Substitutions in an antibody Fv modelled against a bacterial acyl carrier protein

A leucine near the end of a helix marked the binding site on the target, the acyl carrier protein of a Flavobacteriales bacterium. In the starting complex, an antibody Fv met this residue in two ways, with leucines against its side chain and an arginine hydrogen-bonded to its backbone. All complexes described here were computer models, and the binding outcomes drawn from them were predictions, not measurements.

Target sequence: MNQSNDIVNALQSLMRTFFKQPHLTINTQTTADEINEWDSLNHMNFIHEVELLFDIQFQFVEVMAFENIGQLVKSIQQKV

Starting Fv: VH: QVQLVQSGGGVVQPGRSLKLSCLASGYVDDILVMNWVKQRPGRGLEWIGRILIQIGLTHYNQDFKDRFTISRDKSKNTLYLQMNSLRPEDTAVYYCARVILESLADWGQGTLVTVSS VL: DIQMTQSPSTLSASVGDRVTITCKASENINNYLSWYQQKPGKAPKLLIYGGSNLETGVPSRFSGSGSGTDFTLTISSLQPDDFATYYCGQLYSTPGTFGQGTKVEVK

The two are predicted to dock like this:
Amino acid sequence: MNQSNDIVNALQSLMRTFFKQPHLTINTQTTADEINEWDSLNHMNFIHEVELLFDIQFQFVEVMAFENIGQLVKSIQQKV
Amino acid sequence: QVQLVQSGGGVVQPGRSLKLSCLASGYVDDILVMNWVKQRPGRGLEWIGRILIQIGLTHYNQDFKDRFTISRDKSKNTLYLQMNSLRPEDTAVYYCARVILESLADWGQGTLVTVSS
Amino acid sequence: DIQMTQSPSTLSASVGDRVTITCKASENINNYLSWYQQKPGKAPKLLIYGGSNLETGVPSRFSGSGSGTDFTLTISSLQPDDFATYYCGQLYSTPGTFGQGTKVEVK
């Protein structure tokens, strides 16, 4: 059973470790600009960690197009 | 810091089933992925499979996926390994372990399963 | 499946020796290589993650190096507590796999 909220929680936990922000909270409207240390260099590395976590692959154009966590969650739901 | 306490092992006859448990405590809110690992006496480590806790997504070593099932109960912070149709070669210590960024950072103490007539 | 090959399988050493263990992956795993220590009757313990990062609480005489397919664990000056079996492992690709182990024993 793949629920949007469970995916958000998994991403939050990954982001806390990856960005070294143990108290970070997110929701579907959260953007990269709102997260310290989430720059263009770390974007591709973070997306790769998401691919490893869920055992999925994103197409490059998807990665370039998403604007917030909600769009990332929707793409994950379609691939798991 | 996370502590993993295992239970559910024992001596069983071939063909029987056994369900192993792994209870997580401490800072459990950020547990993402748990693994099960098998180690036969005097042998190396063998990966059984993983579960992504939040969504229940599992992936298995092909050698085990027909007889072993990984599951969890989020409300009890407990991971399970259901082992069916047990064989003598399943005699081993079974470990649960917590994954952090593709490494096994925290390990349970291990559970001995002995399958013999 | 990514095969992990450790060398040597057994190593006899004395306290104070510099010990080197190698691990070779059959495919590129970038730096997603971990080293574990295991003593008889105990669970494995993570020493090194990401090829070269020392896990919290692990003595600084342990170090890891390498990337891609060739990785090395080094103990700069072996201590009595270091006689154990060492495993490399990868979770980069499913299924996860481990090296066959290297037993470091008293010379």

Binder residues are labelled HC (heavy chain) or LC (light chain), and numbering is sequential along each chain. Each design was made from, and compared with, the best one so far, called the reference. Initially this was the starting Fv.

The first design combined HC L32I + HC L52S. HC L32 had rested against target A10, S13, L14 and L53, the leucine described above, while HC L52 had met target L53 and F54. The design ranked far lower than the reference. It could not be placed reliably on the target, so its contacts were unknown. Reshaping one leucine and exchanging the other for a small polar residue probably disrupted the hydrophobic cover over target L53, although the two effects could not be separated.

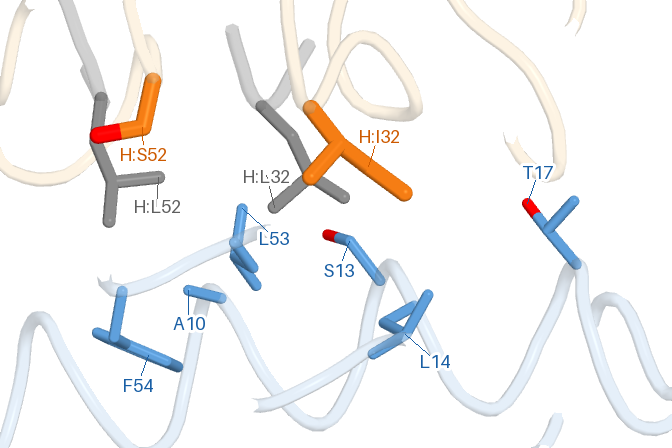
HC L32I + HC L52S near target A10, S13, L14, L53 and F54, with old side chains in gray, new ones in orange and target residues in blue. Here and below, any dashes link polar atoms that lie close in one sampled model; the text goes by what most predictions agree on, which may be fewer bonds.

HC L32E changed only the leucine lying against target A10, S13, L14 and L53. The predicted effect was strongly negative. The glutamate still touched target S13 and L14 and hydrogen-bonded to the L14 backbone, and HC R50 gained a bond to the backbone of target L52, but position 32 no longer reached target A10 or L53. The new bonds apparently did not repay the lost packing and the cost of placing a charge in largely nonpolar surroundings.

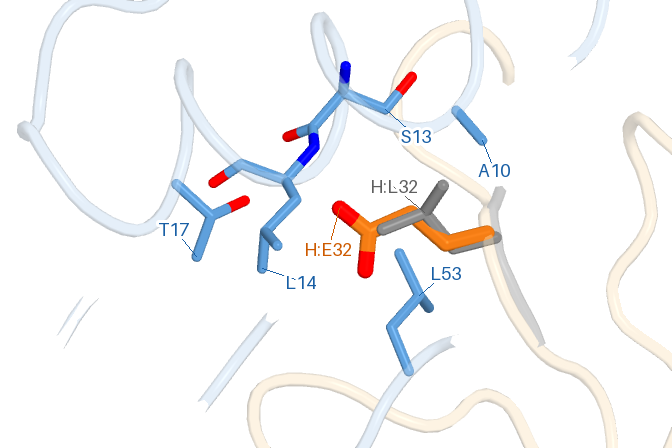
HC L32E with target A10, S13, L14, T17 and L53.

HC D30I replaced a CDR-H1 aspartate that had hydrogen-bonded to target S13 and formed a salt bridge with target R16. This design ranked well below the reference. The isoleucine made no lasting contact with the target. A hydrocarbon side chain could supply neither polar interaction, and their loss with nothing in return was the likely cause.

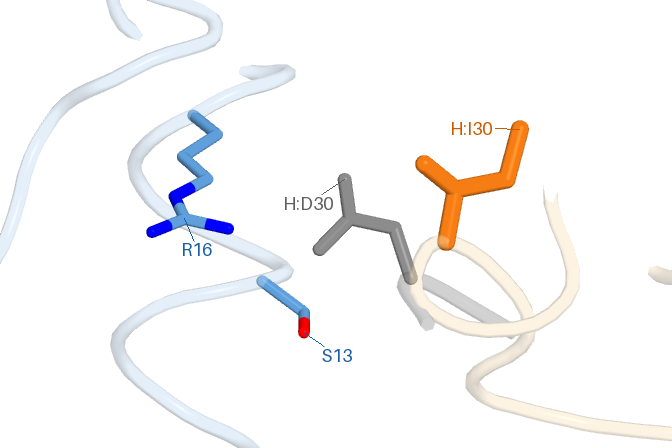
HC D30I beside target S13 and R16.

In CDR-H3, HC I100L + HC L101G altered an isoleucine that had only grazed target T17 and a leucine that had lain against it. The predicted effect was large and negative, and no dependable binding geometry emerged. Glycine would remove the side-chain contact and could loosen the loop, but the neighbouring substitution may also have contributed.

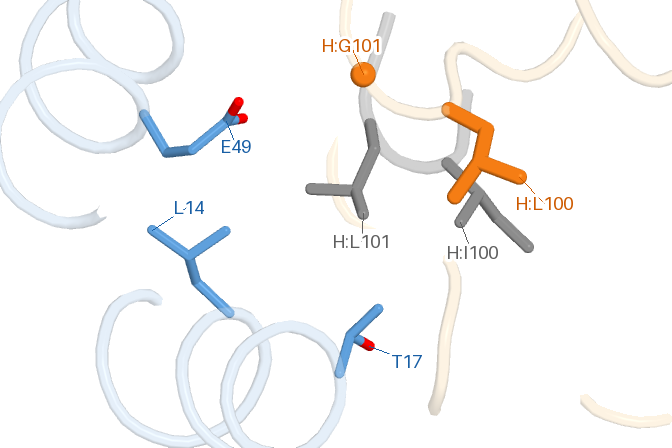
HC I100L + HC L101G with target L14, T17 and E49.

HC L101Y + LC Y32M involved both chains. HC L101 had contacted target T17, while LC Y32, in CDR-L1, had leaned on target H48 and L52 and hydrogen-bonded to target E49. The pair ranked much lower, and its position on the target was uncertain. Methionine lacked the hydroxyl for that bond, and tyrosine may have been too bulky beside target T17; either could have been responsible.

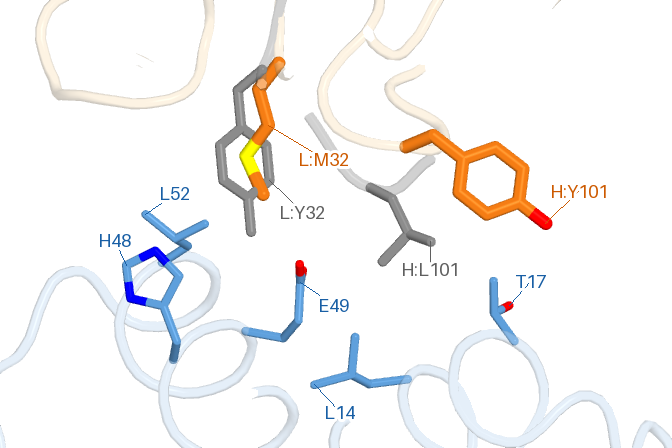
HC L101Y + LC Y32M among target L14, T17, H48, E49 and L52.

HC R50L + LC Y92R replaced the CDR-H2 arginine bonded to the backbone of target L53 and the CDR-L3 tyrosine touching target L52. The predicted effect was sharply negative. The model was too uncertain to show new contacts. Plausible costs were a leucine unable to donate the side-chain hydrogen bond and a new positive charge beside a target leucine.

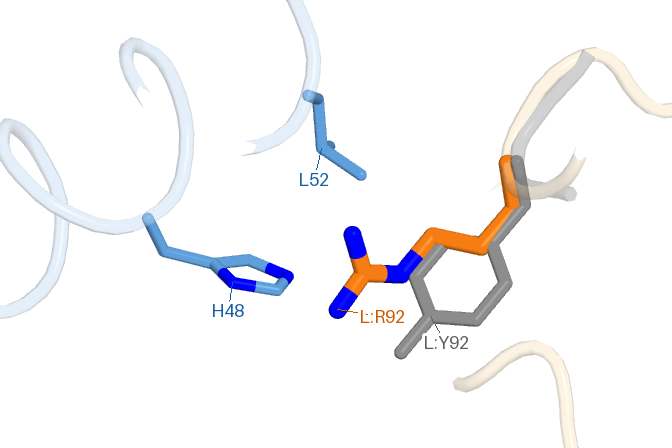
LC Y92R, laid onto the earlier design's pose, with target H48 and L52.

HC L101V shortened the leucine resting on target T17. The design ranked far below the reference and had no well-defined placement. Valine, which branches close to the backbone, probably lacked the reach or shape to fill the space that leucine had occupied.

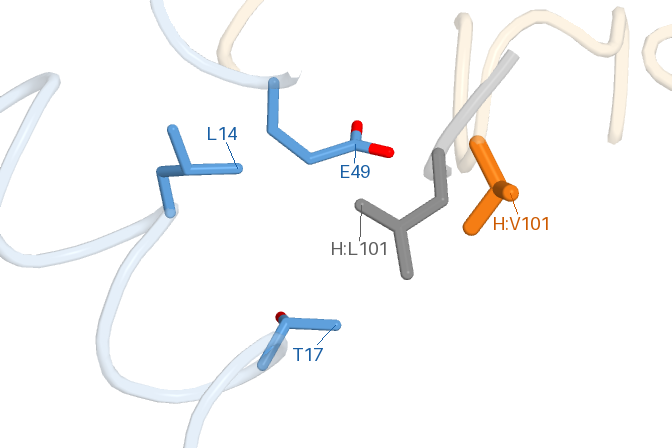
HC L101V near target L14, T17 and E49.

HC D30S + HC Q54H changed the aspartate paired with target S13 and R16, along with a CDR-H2 glutamine lying across target D6, N9 and A10. It ranked lower. The serine had no persistent contact, while the histidine kept target N9 and A10, lost D6 and hydrogen-bonded to S13. HC I55 also reached target I7. Loss of the aspartate's interactions may have outweighed these gains, but neither substitution was tested alone.

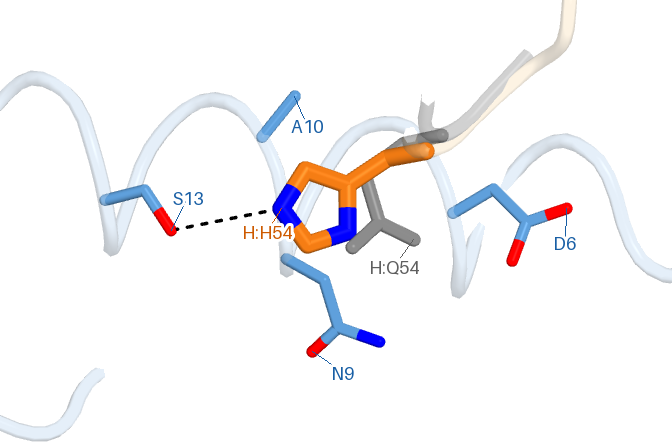
HC Q54H with target D6, N9, A10 and S13.

LC Y92W enlarged the aromatic residue that had touched target L52. The predicted effect was negative. Tryptophan lay against target H48 instead, suggesting that the larger ring had traded a useful nonpolar contact for a less favorable one.

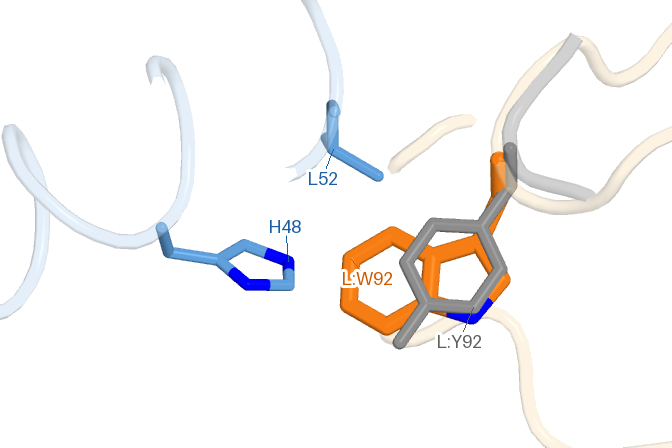
LC Y92W beside target H48 and L52.

HC R50F put an aromatic ring in place of the arginine bonded to the target L53 backbone. This design ranked much lower, with no reliable arrangement of the complex. Backbone carbonyls at a helix's C-terminal end often lack partners within the helix and suit a positively charged donor. Phenylalanine could not fill that role, which likely explained the result.

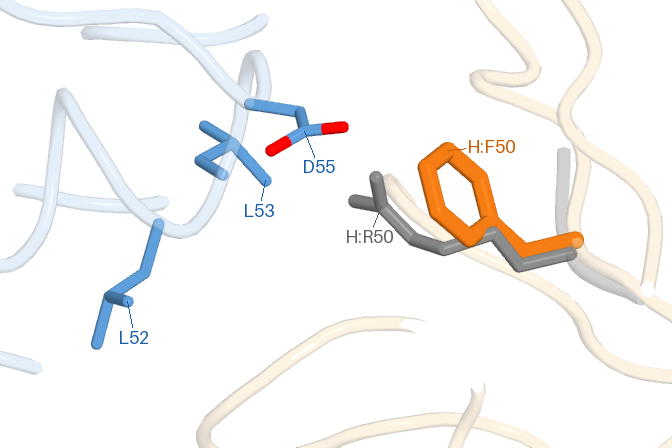
HC R50F, superimposed on the earlier design's pose, with target L52, L53 and D55.

HC R50M + HC L57M exchanged the same backbone-binding arginine and a CDR-H2 leucine that had contacted target V80. A strongly negative effect was predicted, and the interface could not be defined. Methionine offered a long, flexible chain without arginine's charge or donor groups, in keeping with the other results at HC position 50. The share due to HC L57M remained unknown.

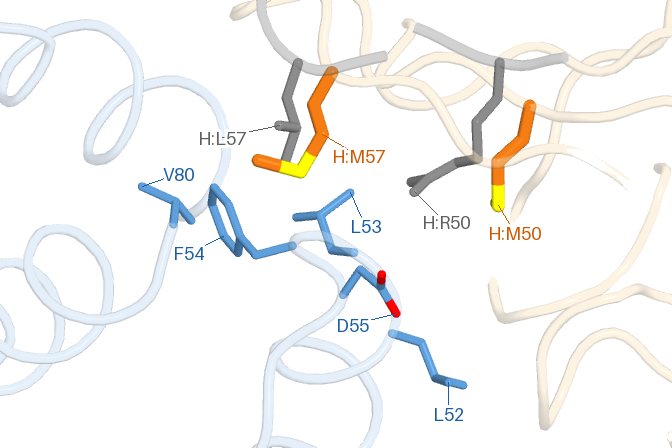
HC R50M + HC L57M with target L52, L53, F54, D55 and V80.

HC L32A + LC Y32V placed smaller residues where leucine had met target A10, S13, L14 and L53, and where tyrosine had met target H48, E49 and L52. The design ranked far lower and gave no trustworthy complex. It presumably lost packing at both sites, as well as the hydrogen bond to target E49.

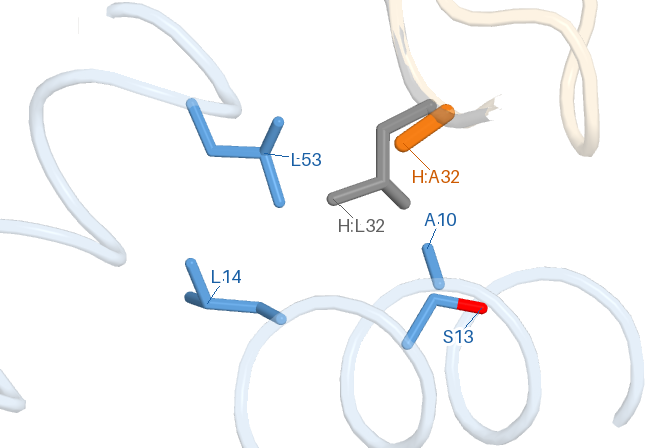
HC L32A, laid onto the earlier design's pose, with target A10, S13, L14 and L53.

LC T94I replaced a CDR-L3 threonine that had scarcely reached D55, in a target loop. The predicted effect was positive, and this design became the reference. Isoleucine settled against target D55, HC R50 added a hydrogen bond to the target L52 backbone, and HC I55 picked up target I7, although HC H59 lost its hydrogen bond to target D55. The longer side chain may have filled a gap at the edge of the site and subtly reseated the Fv.

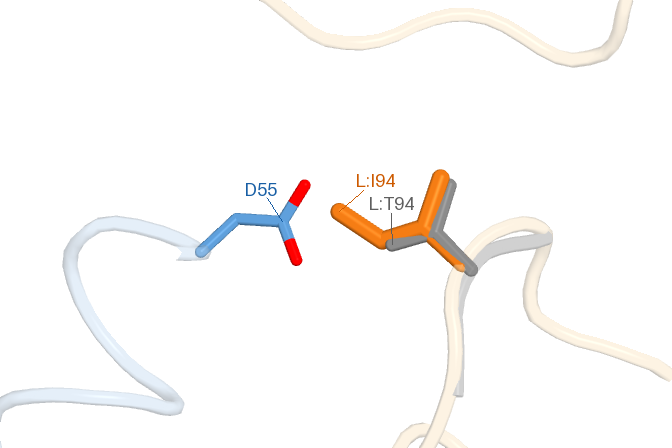
LC T94I next to target D55.

With LC T94I retained, HC I55R + LC Y32V changed a CDR-H2 isoleucine touching target D6, I7 and F54, and the tyrosine that now contacted target E49 and L52. It ranked far below the reference, and its contacts could not be assigned. Although target D6 offered an opposite charge, arginine may have suited the nonpolar I7 and F54 poorly. Removal of the tyrosine was an equally possible cause.

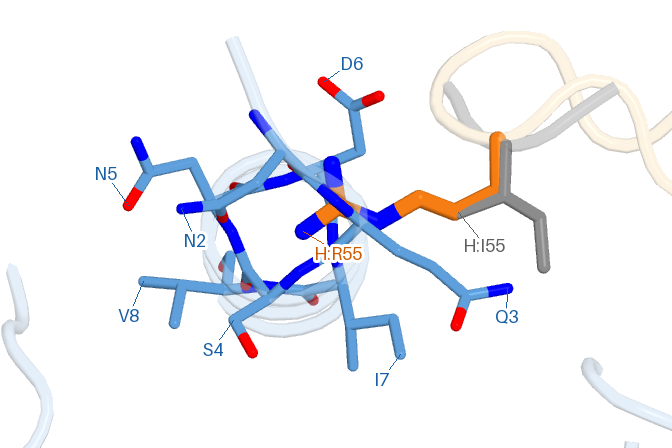
HC I55R, superimposed on the earlier design's pose, with target residues N2 through V8.

HC I100L, this time without a partner substitution, altered the isoleucine that had grazed target T17. The design ranked lower. Leucine made the same marginal contact, so the interface did not explain the difference; an effect on the shape of CDR-H3 was possible.

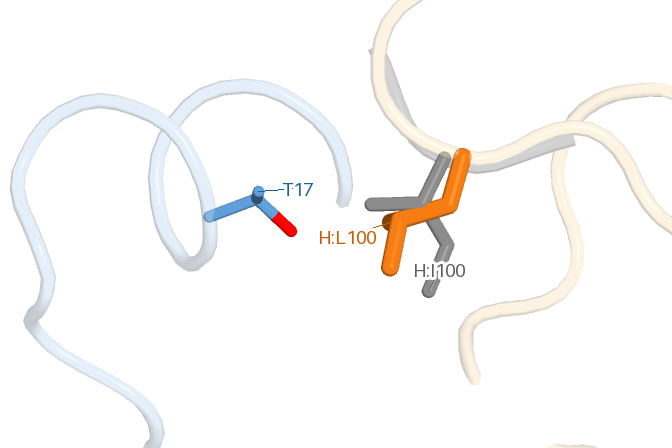
HC I100L near target T17.

HC L101I exchanged the leucine lying against target T17 for its isomer. The predicted effect was negative. Isoleucine held no stable target contact. Together with the valine result, this suggested that branching near the backbone fitted poorly here and that hydrophobicity alone was insufficient.

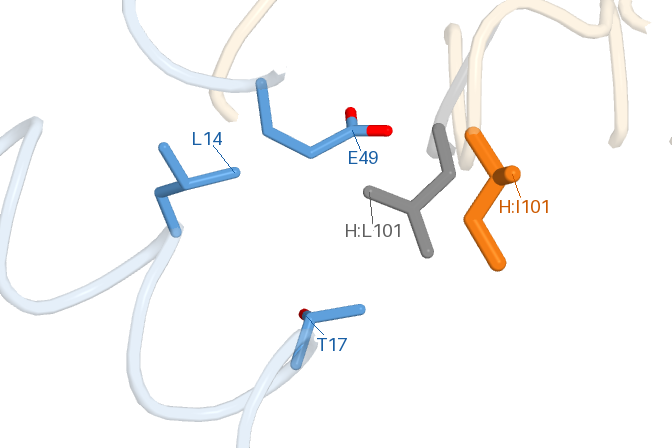
HC L101I with target L14, T17 and E49.

HC Q54Y replaced the glutamine spanning target D6, N9 and A10. It ranked higher and was carried forward with LC T94I as the new reference. Tyrosine covered the same residues, probably presenting a broader, more rigid face to the helix. Meanwhile HC D30 lost its hydrogen bond to target S13 and its salt bridge with target R16, so those interactions appeared dispensable in this setting. The earlier histidine, a smaller ring introduced together with HC D30S, had not retained target D6.

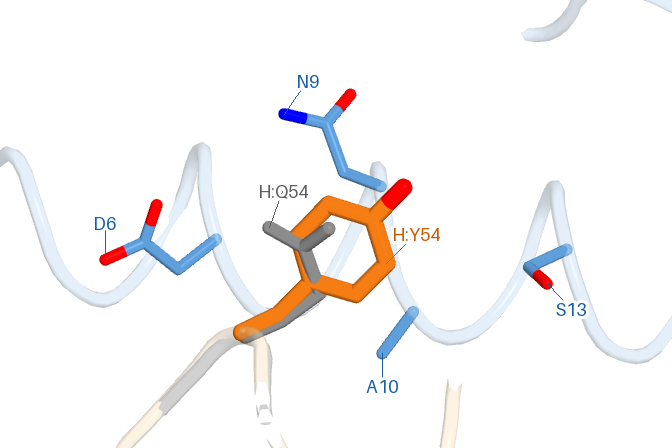
HC Q54Y alongside target D6, N9, A10 and S13.

HC V33L + HC L104I changed a CDR-H1 valine that had only brushed target L53 and a CDR-H3 leucine without sustained target contact. The predicted effect was positive, making this design the reference. HC L33 now pressed against target L53, whereas HC I104 still had no lasting contact. In addition, HC L57 reached target F54 and HC L101 reached target E49. Fuller burial of target L53 was a plausible explanation, but an indirect contribution from HC L104I could not be excluded.

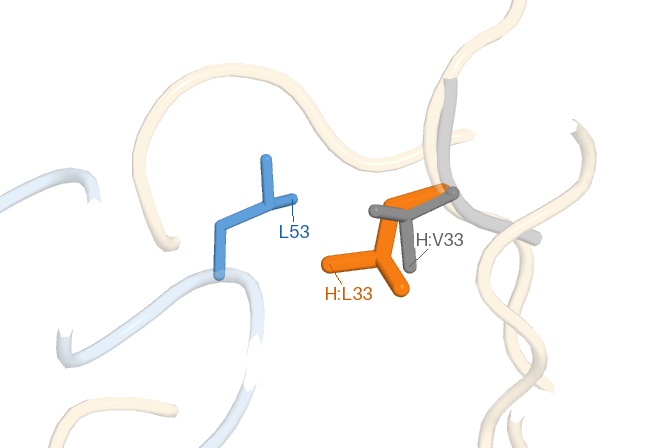
HC V33L with target L53.

The best design overall therefore carried HC V33L + HC Q54Y + HC L104I + LC T94I. It ranked far higher than the starting Fv, and its interface was predicted with confidence.

Final Fv: VH: QVQLVQSGGGVVQPGRSLKLSCLASGYVDDILLMNWVKQRPGRGLEWIGRILIYIGLTHYNQDFKDRFTISRDKSKNTLYLQMNSLRPEDTAVYYCARVILESIADWGQGTLVTVSS VL: DIQMTQSPSTLSASVGDRVTITCKASENINNYLSWYQQKPGKAPKLLIYGGSNLETGVPSRFSGSGSGTDFTLTISSLQPDDFATYYCGQLYSIPGTFGQGTKVEVK

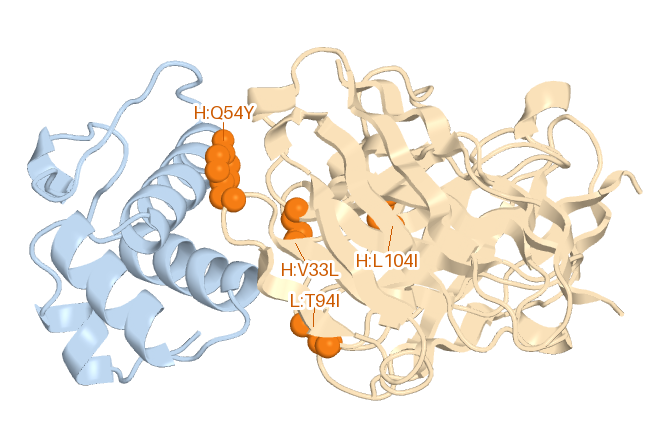
The whole final complex, with the target in pale blue, the binder in pale orange and side chains that differ from the start as orange spheres.

Taken together, the predictions favored a hydrophobic cover over target L53 and F54 and the neighbouring helix face bearing I7, A10 and L14. Leucines at HC positions 32, 33, 52 and 57 and isoleucine at HC position 55 supplied it, although only HC L32 was varied alone. Beside this patch they favored HC R50, donating hydrogen bonds to the backbone of target L52 and L53; every design lacking that arginine ranked far lower.

Around this centre, the preferred residues were tyrosine at HC position 54 along target D6, N9 and A10, leucine at HC position 101 against target T17, and isoleucine at LC position 94 against target D55. LC Y32 and LC Y92 covered target L52, with the former also bonding to target E49, though LC Y32 was only ever changed in combination. The predictions argued against a negative charge at HC position 32, tryptophan at LC position 92, and replacing HC D30 while it still engaged target S13 and R16. They also discouraged treating leucine, isoleucine and valine as interchangeable at HC positions 100 and 101, where even small changes of shape lowered the ranking.